A leucine on one of the target's helices sat among three side chains of the starting binder, beside a short strand and a scatter of lysines. The target was a DUF4123 domain-containing protein from Gilliamella apis, possibly a single domain of it, and the binder was an 82-residue helical minibinder.

Target sequence: MMEKQRLPKLPISESKNEKNTSLKLYAIIDCAHFDKDFYQSLIQNPMLTAESLFMRTLDEESAEAGPLLIKLNPEQDQDLIEKLQDIEQKKPAIVWLWSDKSFLKLADNILKPLLYGELEDGQKILIRYYDPRCIKGILEVLKENEGSAKKLAHIKAWAFKYNDEYSYLV

Starting binder: MRLLTEEEEREFREFLRKLSPRIREKFLRYLRNFLIQGKISYEKLLQTLEEFEEDLKDDAEDEDNRHQAEIFDDFIRRLRNR

Predicted structure:
Amino acid sequence: MMEKQRLPKLPISESKNEKNTSLKLYAIIDCAHFDKDFYQSLIQNPMLTAESLFMRTLDEESAEAGPLLIKLNPEQDQDLIEKLQDIEQKKPAIVWLWSDKSFLKLADNILKPLLYGELEDGQKILIRYYDPRCIKGILEVLKENEGSAKKLAHIKAWAFKYNDEYSYLV
Amino acid sequence: MRLLTEEEEREFREFLRKLSPRIREKFLRYLRNFLIQGKISYEKLLQTLEEFEEDLKDDAEDEDNRHQAEIFDDFIRRLRNR
Repeated sequence: MMEKQRLPKLPISESKNEKNTSLKLYAIIDCAHFDKDFYQSLIQNPMLTAESLFMRTLDEESAEAGPLLIKLNPEQDQDLIEKLQDIEQKKPAIVWLWSDKSFLKLADNILKPLLYGELEDGQKILIRYYDPRCIKGILEVLKENEGSAKKLAHIKAWAFKYNDEYSYLV
Repeated sequence: MRLLTEEEEREFREFLRKLSPRIREKFLRYLRNFLIQGKISYEKLLQTLEEFEEDLKDDAEDEDNRHQAEIFDDFIRRLRNR
């Protein structure tokens, strides 16, 4: 049986005095892999900051089956983190990320705007950066666009498991 | 788990009146995501206030956001001291 891998720790970065900020741990759960009870248990937990990234977007009616952003405190939420790590061993449903931005700025100003791209004919498409099966290639493409790259710069690291391989992208 | 007392509800309404209309509307829209049967627990309200204050401080170079964050901080302190 494979040992459960802990999330890689970011190097304790010495803040260089532009902001007194520390990196915050977030996870995105692809709720399409679960039933509505799983989504509702997270949303209704009074001790957990969580919101579907589909809320107030083109896909709002699918919020319960969409990417759910949650904020995690590594010191207080270890049980939930371990549960999510168990899930990612079995389902391509978890993406971890670190940012110095608040939950609201990360959700509304960075992640939700990155959900949508546009084809040459004007057709909107959903950019599934929250899917461990395709996130690596998606991030490479998004970095080629100046607007998307500027948003991505606020996410200092990503982690996800796919094909029995744990990836950590900075 | 616990609901707000009548006094805490009065202070919450006073807090809302102190906010700029833009920040008040943004905060209430965010708060609405966490209502259960039209109500919010004391613990969830505190968490929501702290998260929104953190959001305002993320843009602290804006003097208006700093002022609004102080209004949040004052109310959070009053709730915790009861």

All structures and outcomes here were computed, with each change judged from a predicted interface rather than measured. Every mutant was compared with the parent sequence, meaning the best design up to that point. Changes always refer to the binder.

## Mutant 1: positions 47 and 55

The first mutant, p.Gln47Asp/p.Asp55Asn, altered helix 3. Gln47 had hydrogen-bonded to target Thr49, while Asp55 had contacted target Ser102 and Leu104 and formed a salt bridge with Lys105. Predicted binding was weaker, and no reliable pose emerged. The shorter Asp47 may have fallen short of its partner, but the two changes could not be separated.

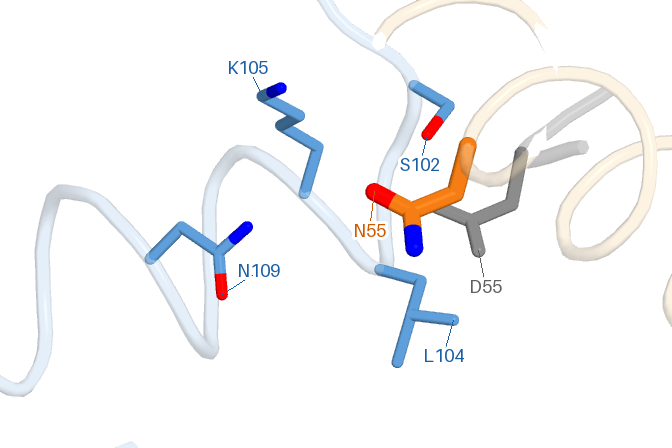
The p.Asp55Asn change near target Ser102, Leu104 and Lys105, with the old side chain gray, the new one orange and target residues blue. Only one of the repeated predictions is pictured each time, with dashes for its possible hydrogen bonds; the description keeps to bonds found in a majority of the models.

## Mutant 2: position 54

The change p.Glu54Leu replaced a helix 3 glutamate that bridged target Lys24 and Lys71 and rested against Ser102. It was predicted to be deleterious, leaving the binder's placement uncertain. Leucine cannot pair with either lysine, which suggested that this spot needed a negative charge.

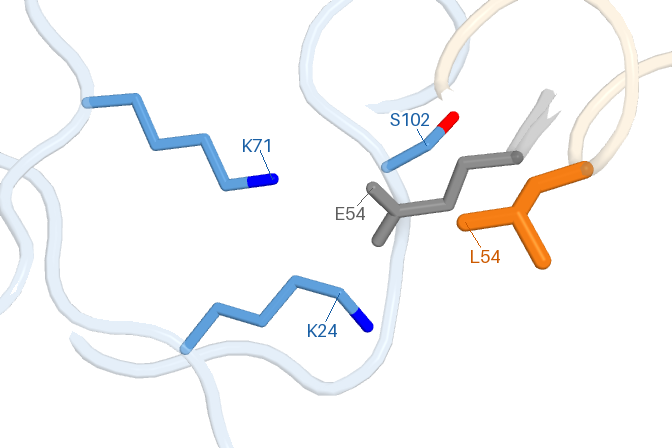
The p.Glu54Leu change with target Lys24, Lys71 and Ser102.

## Mutant 3: positions 51 and 54

In p.Glu51Asp/p.Glu54Asp, two glutamates each lost a methylene. Both had formed salt bridges with target Lys71, and binder Glu51 had also touched target Thr49 and Phe103. The modelled interaction got weaker, with no dependable docking. Since the charges were preserved, reach probably mattered at one or both positions.

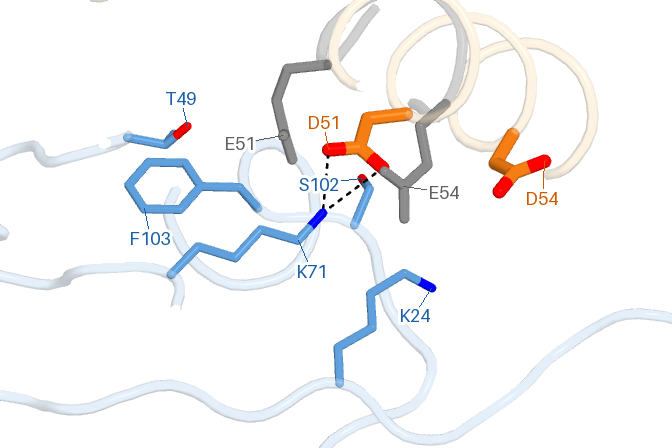
The p.Glu51Asp/p.Glu54Asp changes with target Lys24, Thr49, Lys71 and Phe103.

## Mutant 4: positions 54 and 58

Next, p.Glu54Ser/p.Asp58Trp replaced the lysine-bridging glutamate and an aspartate that hydrogen-bonded to the backbone of target Ser102. This mutant was predicted to bind worse and found no convincing pose. Losing Glu54 could have been enough, so the tryptophan's own effect remained unknown.

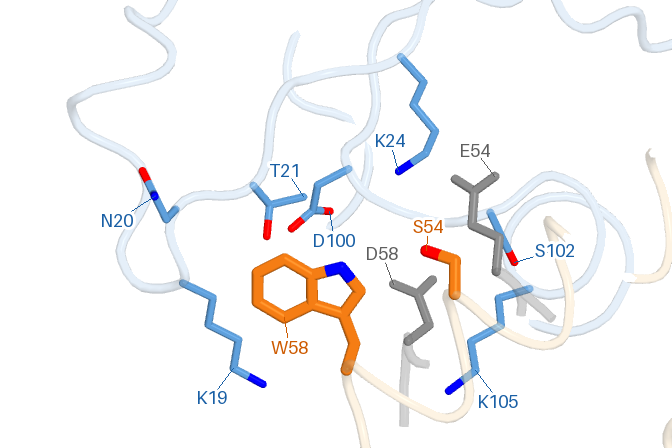
The p.Glu54Ser/p.Asp58Trp changes near target Lys24, Ser102 and Lys105.

## Mutant 5: positions 33 and 43

The pair p.Asn33Phe/p.Glu43Ser removed a helix 2 asparagine that hydrogen-bonded to target Glu51 and a helix 3 glutamate that only grazed target Met47. Together they were predicted to be harmful, and the complex was poorly defined. Phenylalanine cannot supply that hydrogen bond, making it the likelier, though unproven, cause.

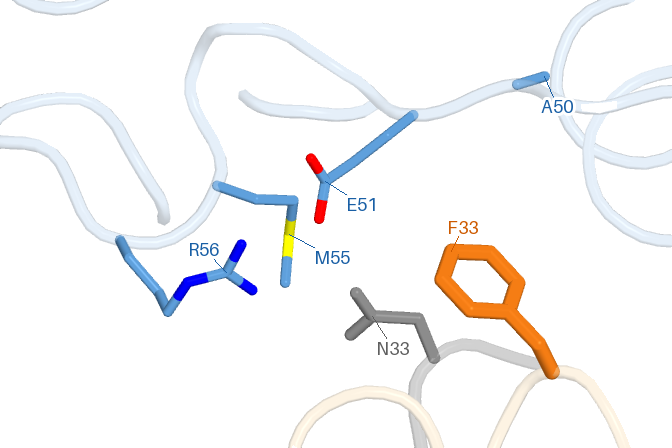
The p.Asn33Phe change, laid onto the parent's pose, near target Glu51, Met55 and Arg56.

## Mutant 6: position 44

With p.Lys44Tyr, helix 3 gave up a lysine that lay against target Pro46 and hydrogen-bonded to the backbone of Asn45 and Leu48. Predicted binding weakened, and the binder could not be placed with confidence. A lysine's ammonium group can serve several carbonyls at once, which a rigid tyrosine probably could not imitate.

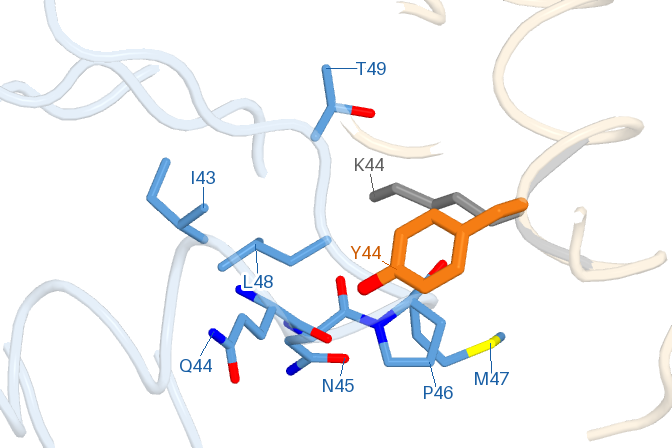
The p.Lys44Tyr change, laid onto the parent's pose, beside target Asn45, Pro46 and Leu48.

## Mutant 7: position 43

The change p.Glu43Leu revisited the glutamate that brushed target Met47. It was predicted to be neutral, and the parent was kept. Leucine merely skimmed target Pro46, while binder Asp58 gained a contact with target Ser102. Position 43 seemed too peripheral to matter much.

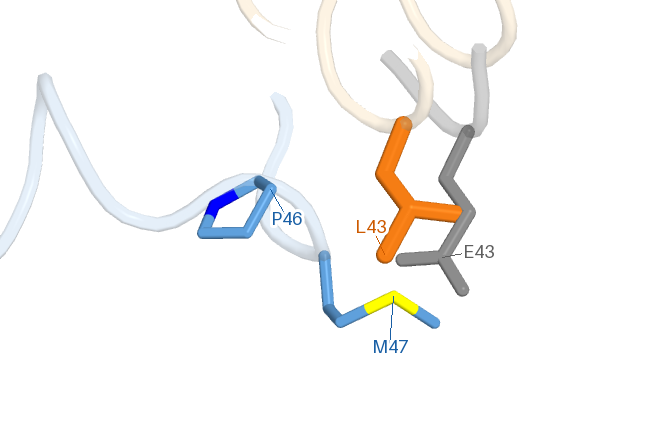
The p.Glu43Leu change with target Pro46 and Met47.

## Mutant 8: positions 33 and 55

In p.Asn33Gln/p.Asp55Tyr, the amide bonded to target Glu51 was lengthened, and the aspartate paired with target Lys105 became aromatic. The mutant was predicted to bind far better and became the parent sequence.

Gln33 kept the hydrogen bond and added packing against target Glu51 and Met55. Tyr55 gave up the salt bridge and hydrogen bonds but lay against target Leu104 and Lys105. Elsewhere, binder Lys26 gained a salt bridge with target Asp108. A ring can cover both a leucine and a lysine's hydrocarbon stem, so better packing plausibly outweighed the lost polar contacts, although neither change was tested alone.

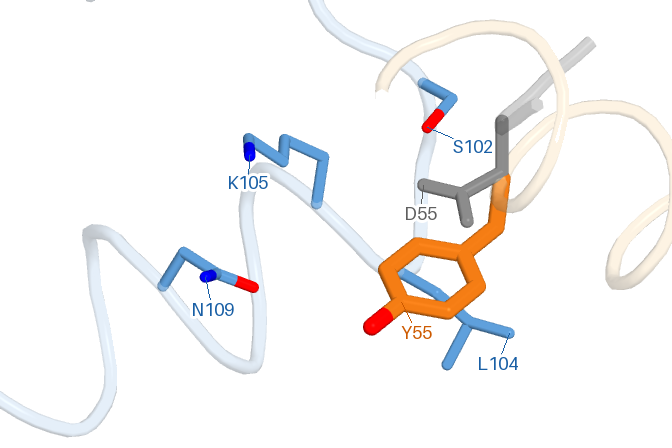
The p.Asp55Tyr change with target Ser102, Leu104 and Lys105.

## Mutant 9: position 47

The single change p.Gln47Arg replaced the glutamine whose one contact was a hydrogen bond to target Thr49. The modelled interaction got stronger, and the change was carried forward. Arginine kept that bond, added others to the backbone of target Pro46 and Met47, and packed along Met47, Leu48 and Thr49. Its length and multiple donors apparently suited the loop's carbonyls, which the earlier aspartate could not have served.

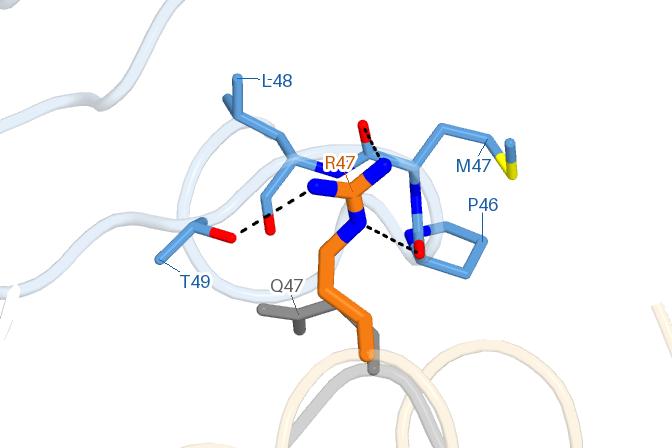
The p.Gln47Arg change with target Pro46, Met47, Leu48 and Thr49.

## Mutant 10: positions 29 and 34

Both changes in p.Arg29Ala/p.Phe34Tyr fell on helix 2. Arg29 had pressed against the like-charged target Arg56, and Phe34 against target Ile43. The pair was predicted to be beneficial and joined the parent sequence. Ala29 hardly reached the target's arginine, while Tyr34 kept its packing and hydrogen-bonded to the backbone of target Ala50. Relieved repulsion, the new bond or both could have explained the gain.

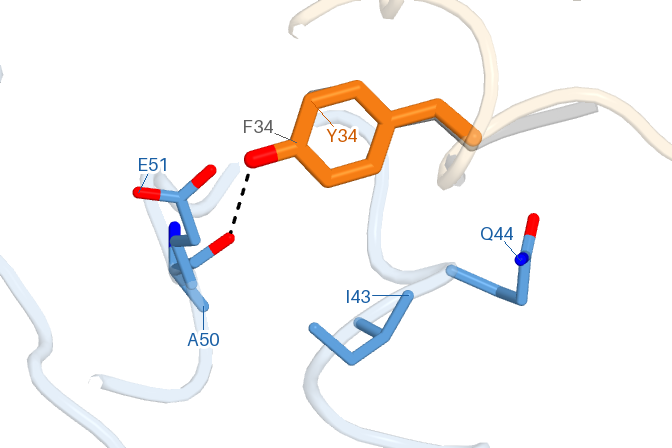
The p.Phe34Tyr change with target Ile43 and Ala50.

## Mutant 11: positions 30 and 41

The mutant p.Tyr30Met/p.Ser41Ile replaced a helix 2 tyrosine lying against target Glu51 and Leu104, and a loop serine in faint contact with target Pro46. It was predicted to bind worse. Met30 touched target Phe103 and Leu104 but no longer Glu51, and Ile41 made no lasting contact. The flat ring may have filled this space better, though an effect of the loop change was not excluded.

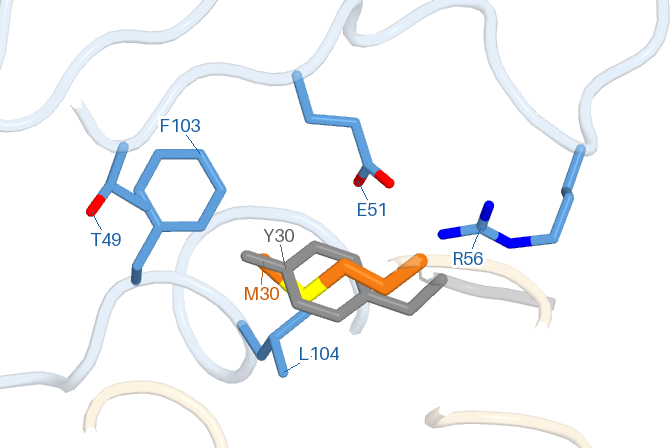
The p.Tyr30Met change with target Glu51, Phe103 and Leu104.

## Mutant 12: positions 51 and 74

In p.Glu51Asn/p.Asp74Ser, two acids became uncharged. Binder Glu51 had engaged target Thr49 and Lys71, whereas Asp74, on helix 4, had no consistent partner. Predicted binding was weaker. Asn51 still bonded to the threonine but lost the lysine, and Ser74 remained uninvolved. Along with the earlier aspartate, this suggested that position 51 needed both charge and length.

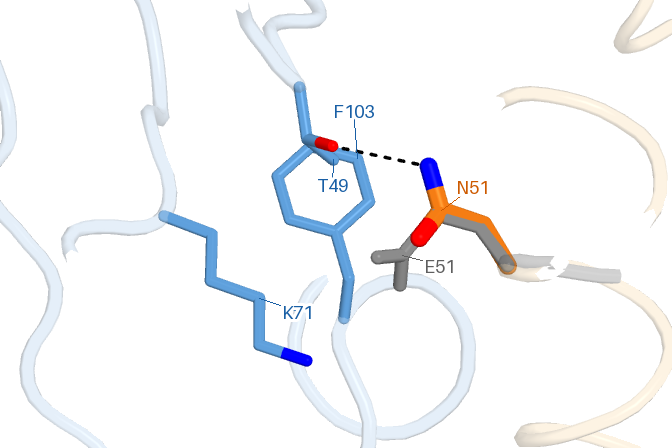
The p.Glu51Asn change with target Thr49, Lys71 and Phe103.

## Mutant 13: positions 26 and 52

The changes p.Lys26Tyr/p.Phe52Val replaced the helix 2 lysine paired with target Asp108 and a helix 3 phenylalanine touching target Leu104. Predicted binding was about the same, so the parent stayed. Tyr26 hydrogen-bonded to Asp108, and both new residues touched Leu104. Binder Met1 lost its packing on target Pro46, as did binder Glu51 on target Lys71. The gains and losses may have balanced.

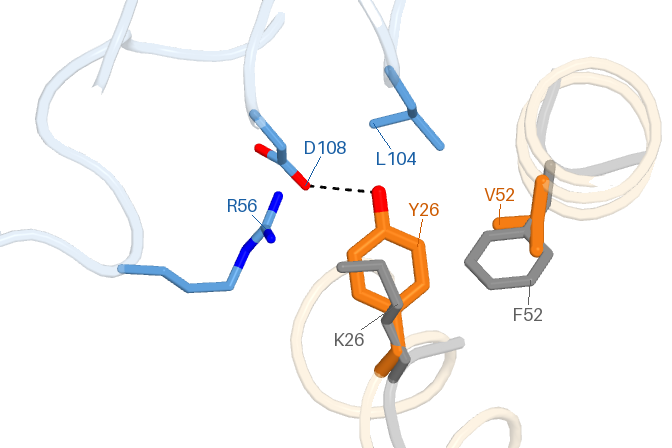
The p.Lys26Tyr/p.Phe52Val changes with target Leu104 and Asp108.

## Mutant 14: positions 34 and 44

In p.Tyr34Lys/p.Lys44Arg, the tyrosine had been contacting target Ile43 and Ala50, and the lysine had been bonding to the backbone of target Ile43, Asn45 and Leu48. The modelled interaction became much weaker.

Lys34 kept the bond to Ala50 but lost the packing on Ile43. Arg44 traded the Leu48 backbone for that of target Gln44. Binder Tyr30 and Gln33 also lost hold of target Glu51. Either the missing ring or the bulkier cation might have shifted helix 2.

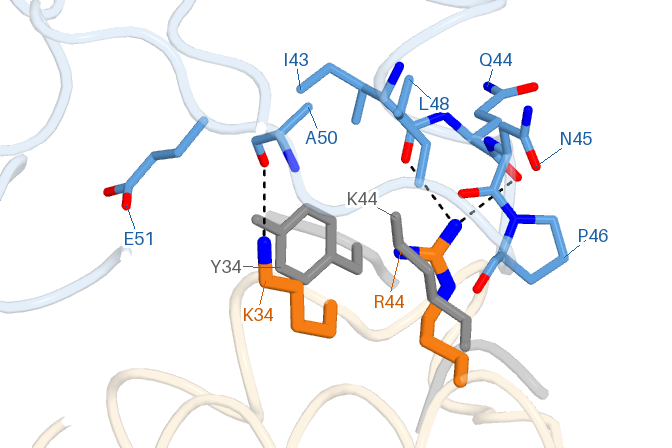
The p.Tyr34Lys/p.Lys44Arg changes with target Ile43, Asn45, Leu48 and Ala50.

## Mutant 15: positions 34 and 52

With p.Tyr34Phe/p.Phe52Met, the binder lost the hydroxyl bonded to target Ala50 and a ring touching target Leu104. The combination was predicted to be harmless but was not adopted. Phe34 still packed against target Ile43 and Met52 against Leu104, while the backbone of binder Ala29 gained a bond to target Arg56. The ring at 34 thus seemed more important than its hydroxyl, hinting that removing Arg29 had contributed to the earlier gain.

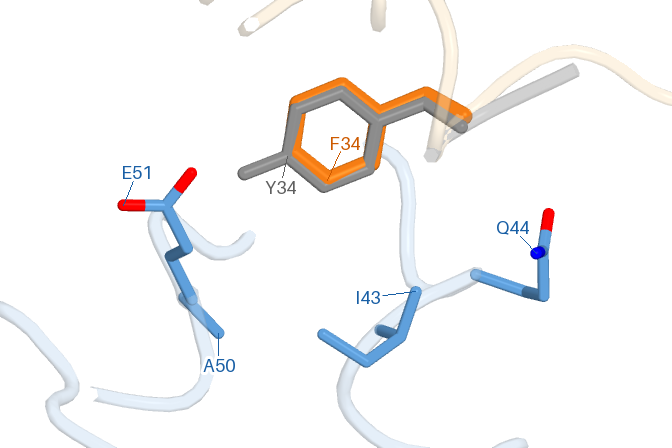
The p.Tyr34Phe change with target Ile43 and Ala50.

## Mutant 16: position 26

On its own, p.Lys26Tyr again removed the salt bridge to target Asp108. Predicted binding was essentially unchanged, and the lysine was retained. Tyrosine packed against the aspartate and hydrogen-bonded to it, apparently an even trade. This also implied that Val52 had been tolerated in its own right.

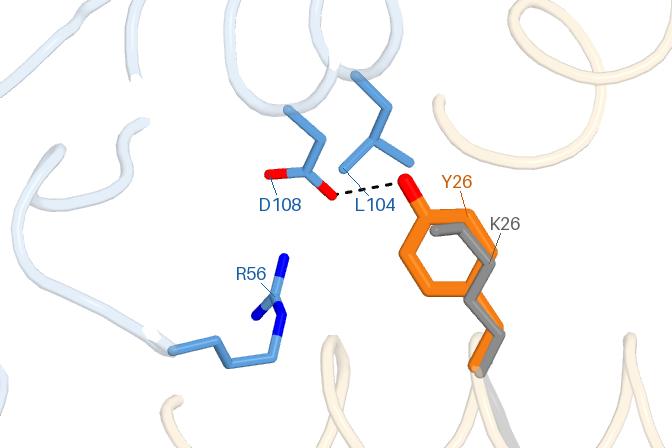
The p.Lys26Tyr change with target Leu104 and Asp108.

## Mutant 17: positions 33 and 47

The pair p.Gln33Arg/p.Arg47Glu replaced the glutamine contacting target Glu51 and Met55, and the arginine lying along target Pro46 to Thr49. This mutant was predicted to bind far worse.

Arg33 formed salt bridges with target Glu51 and Asp108 but came close to the like-charged Arg56 and Lys112. Glu47, unable to donate hydrogen bonds to carbonyls, scarcely reached target Thr49. Binder Tyr30, Tyr34 and Lys44 each lost a contact too. Repulsion and the abandoned loop may both have contributed.

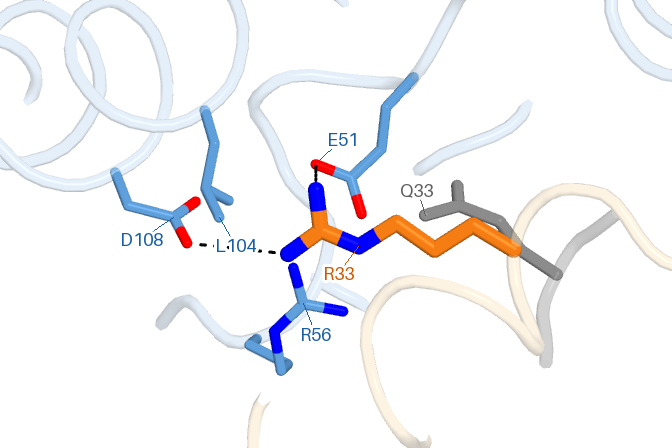
The p.Gln33Arg change, with the old binder laid onto the new pose, near target Glu51, Arg56 and Asp108.

## What the predictions favored

The best design was mutant 10, carrying p.Arg29Ala/p.Asn33Gln/p.Phe34Tyr/p.Gln47Arg/p.Asp55Tyr. It had a confidently modelled interface and was predicted to bind far better than the starting binder.

Final binder: MRLLTEEEEREFREFLRKLSPRIREKFLAYLRQYLIQGKISYEKLLRTLEEFEEYLKDDAEDEDNRHQAEIFDDFIRRLRNR

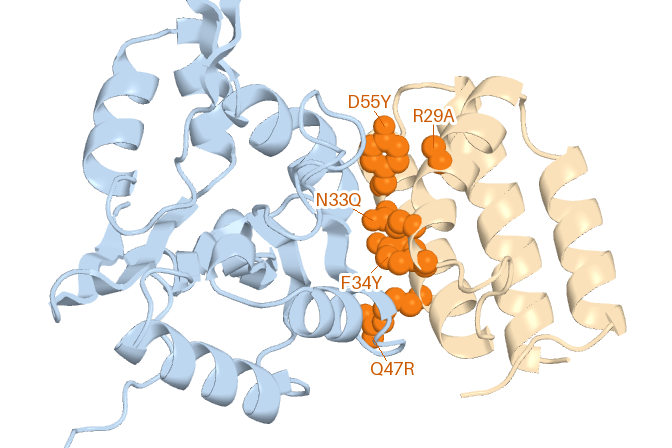
The final complex, with the target pale blue, the binder pale orange and the side chains that differ from the start as orange spheres.

The predictions favored long, positively charged donors against the backbone of target residues 43 to 48, namely binder Lys44 and Arg47. They also favored glutamates at binder positions 51 and 54, with the reach to meet target Lys71 and Lys24.

Around target Leu104, the preferred binder had tyrosines at 30 and 55 and a hydrophobic residue at 52, where phenylalanine, valine and methionine all served. It offered an aromatic ring at 34 to target Ile43, a glutamine at 33 to target Glu51, and an alanine at 29 beside target Arg56. Binder positions 26 and 43 tolerated the alternatives tried.

The predictions argued against shortening or neutralizing the two glutamates, replacing Lys44, putting an acid at 47, dropping the ring at 30 or 34, and bringing positive charge near target Arg56. Much of that advice rested on paired changes, so it was firmest for binder positions 44, 47 and 54, where single changes altered predicted binding.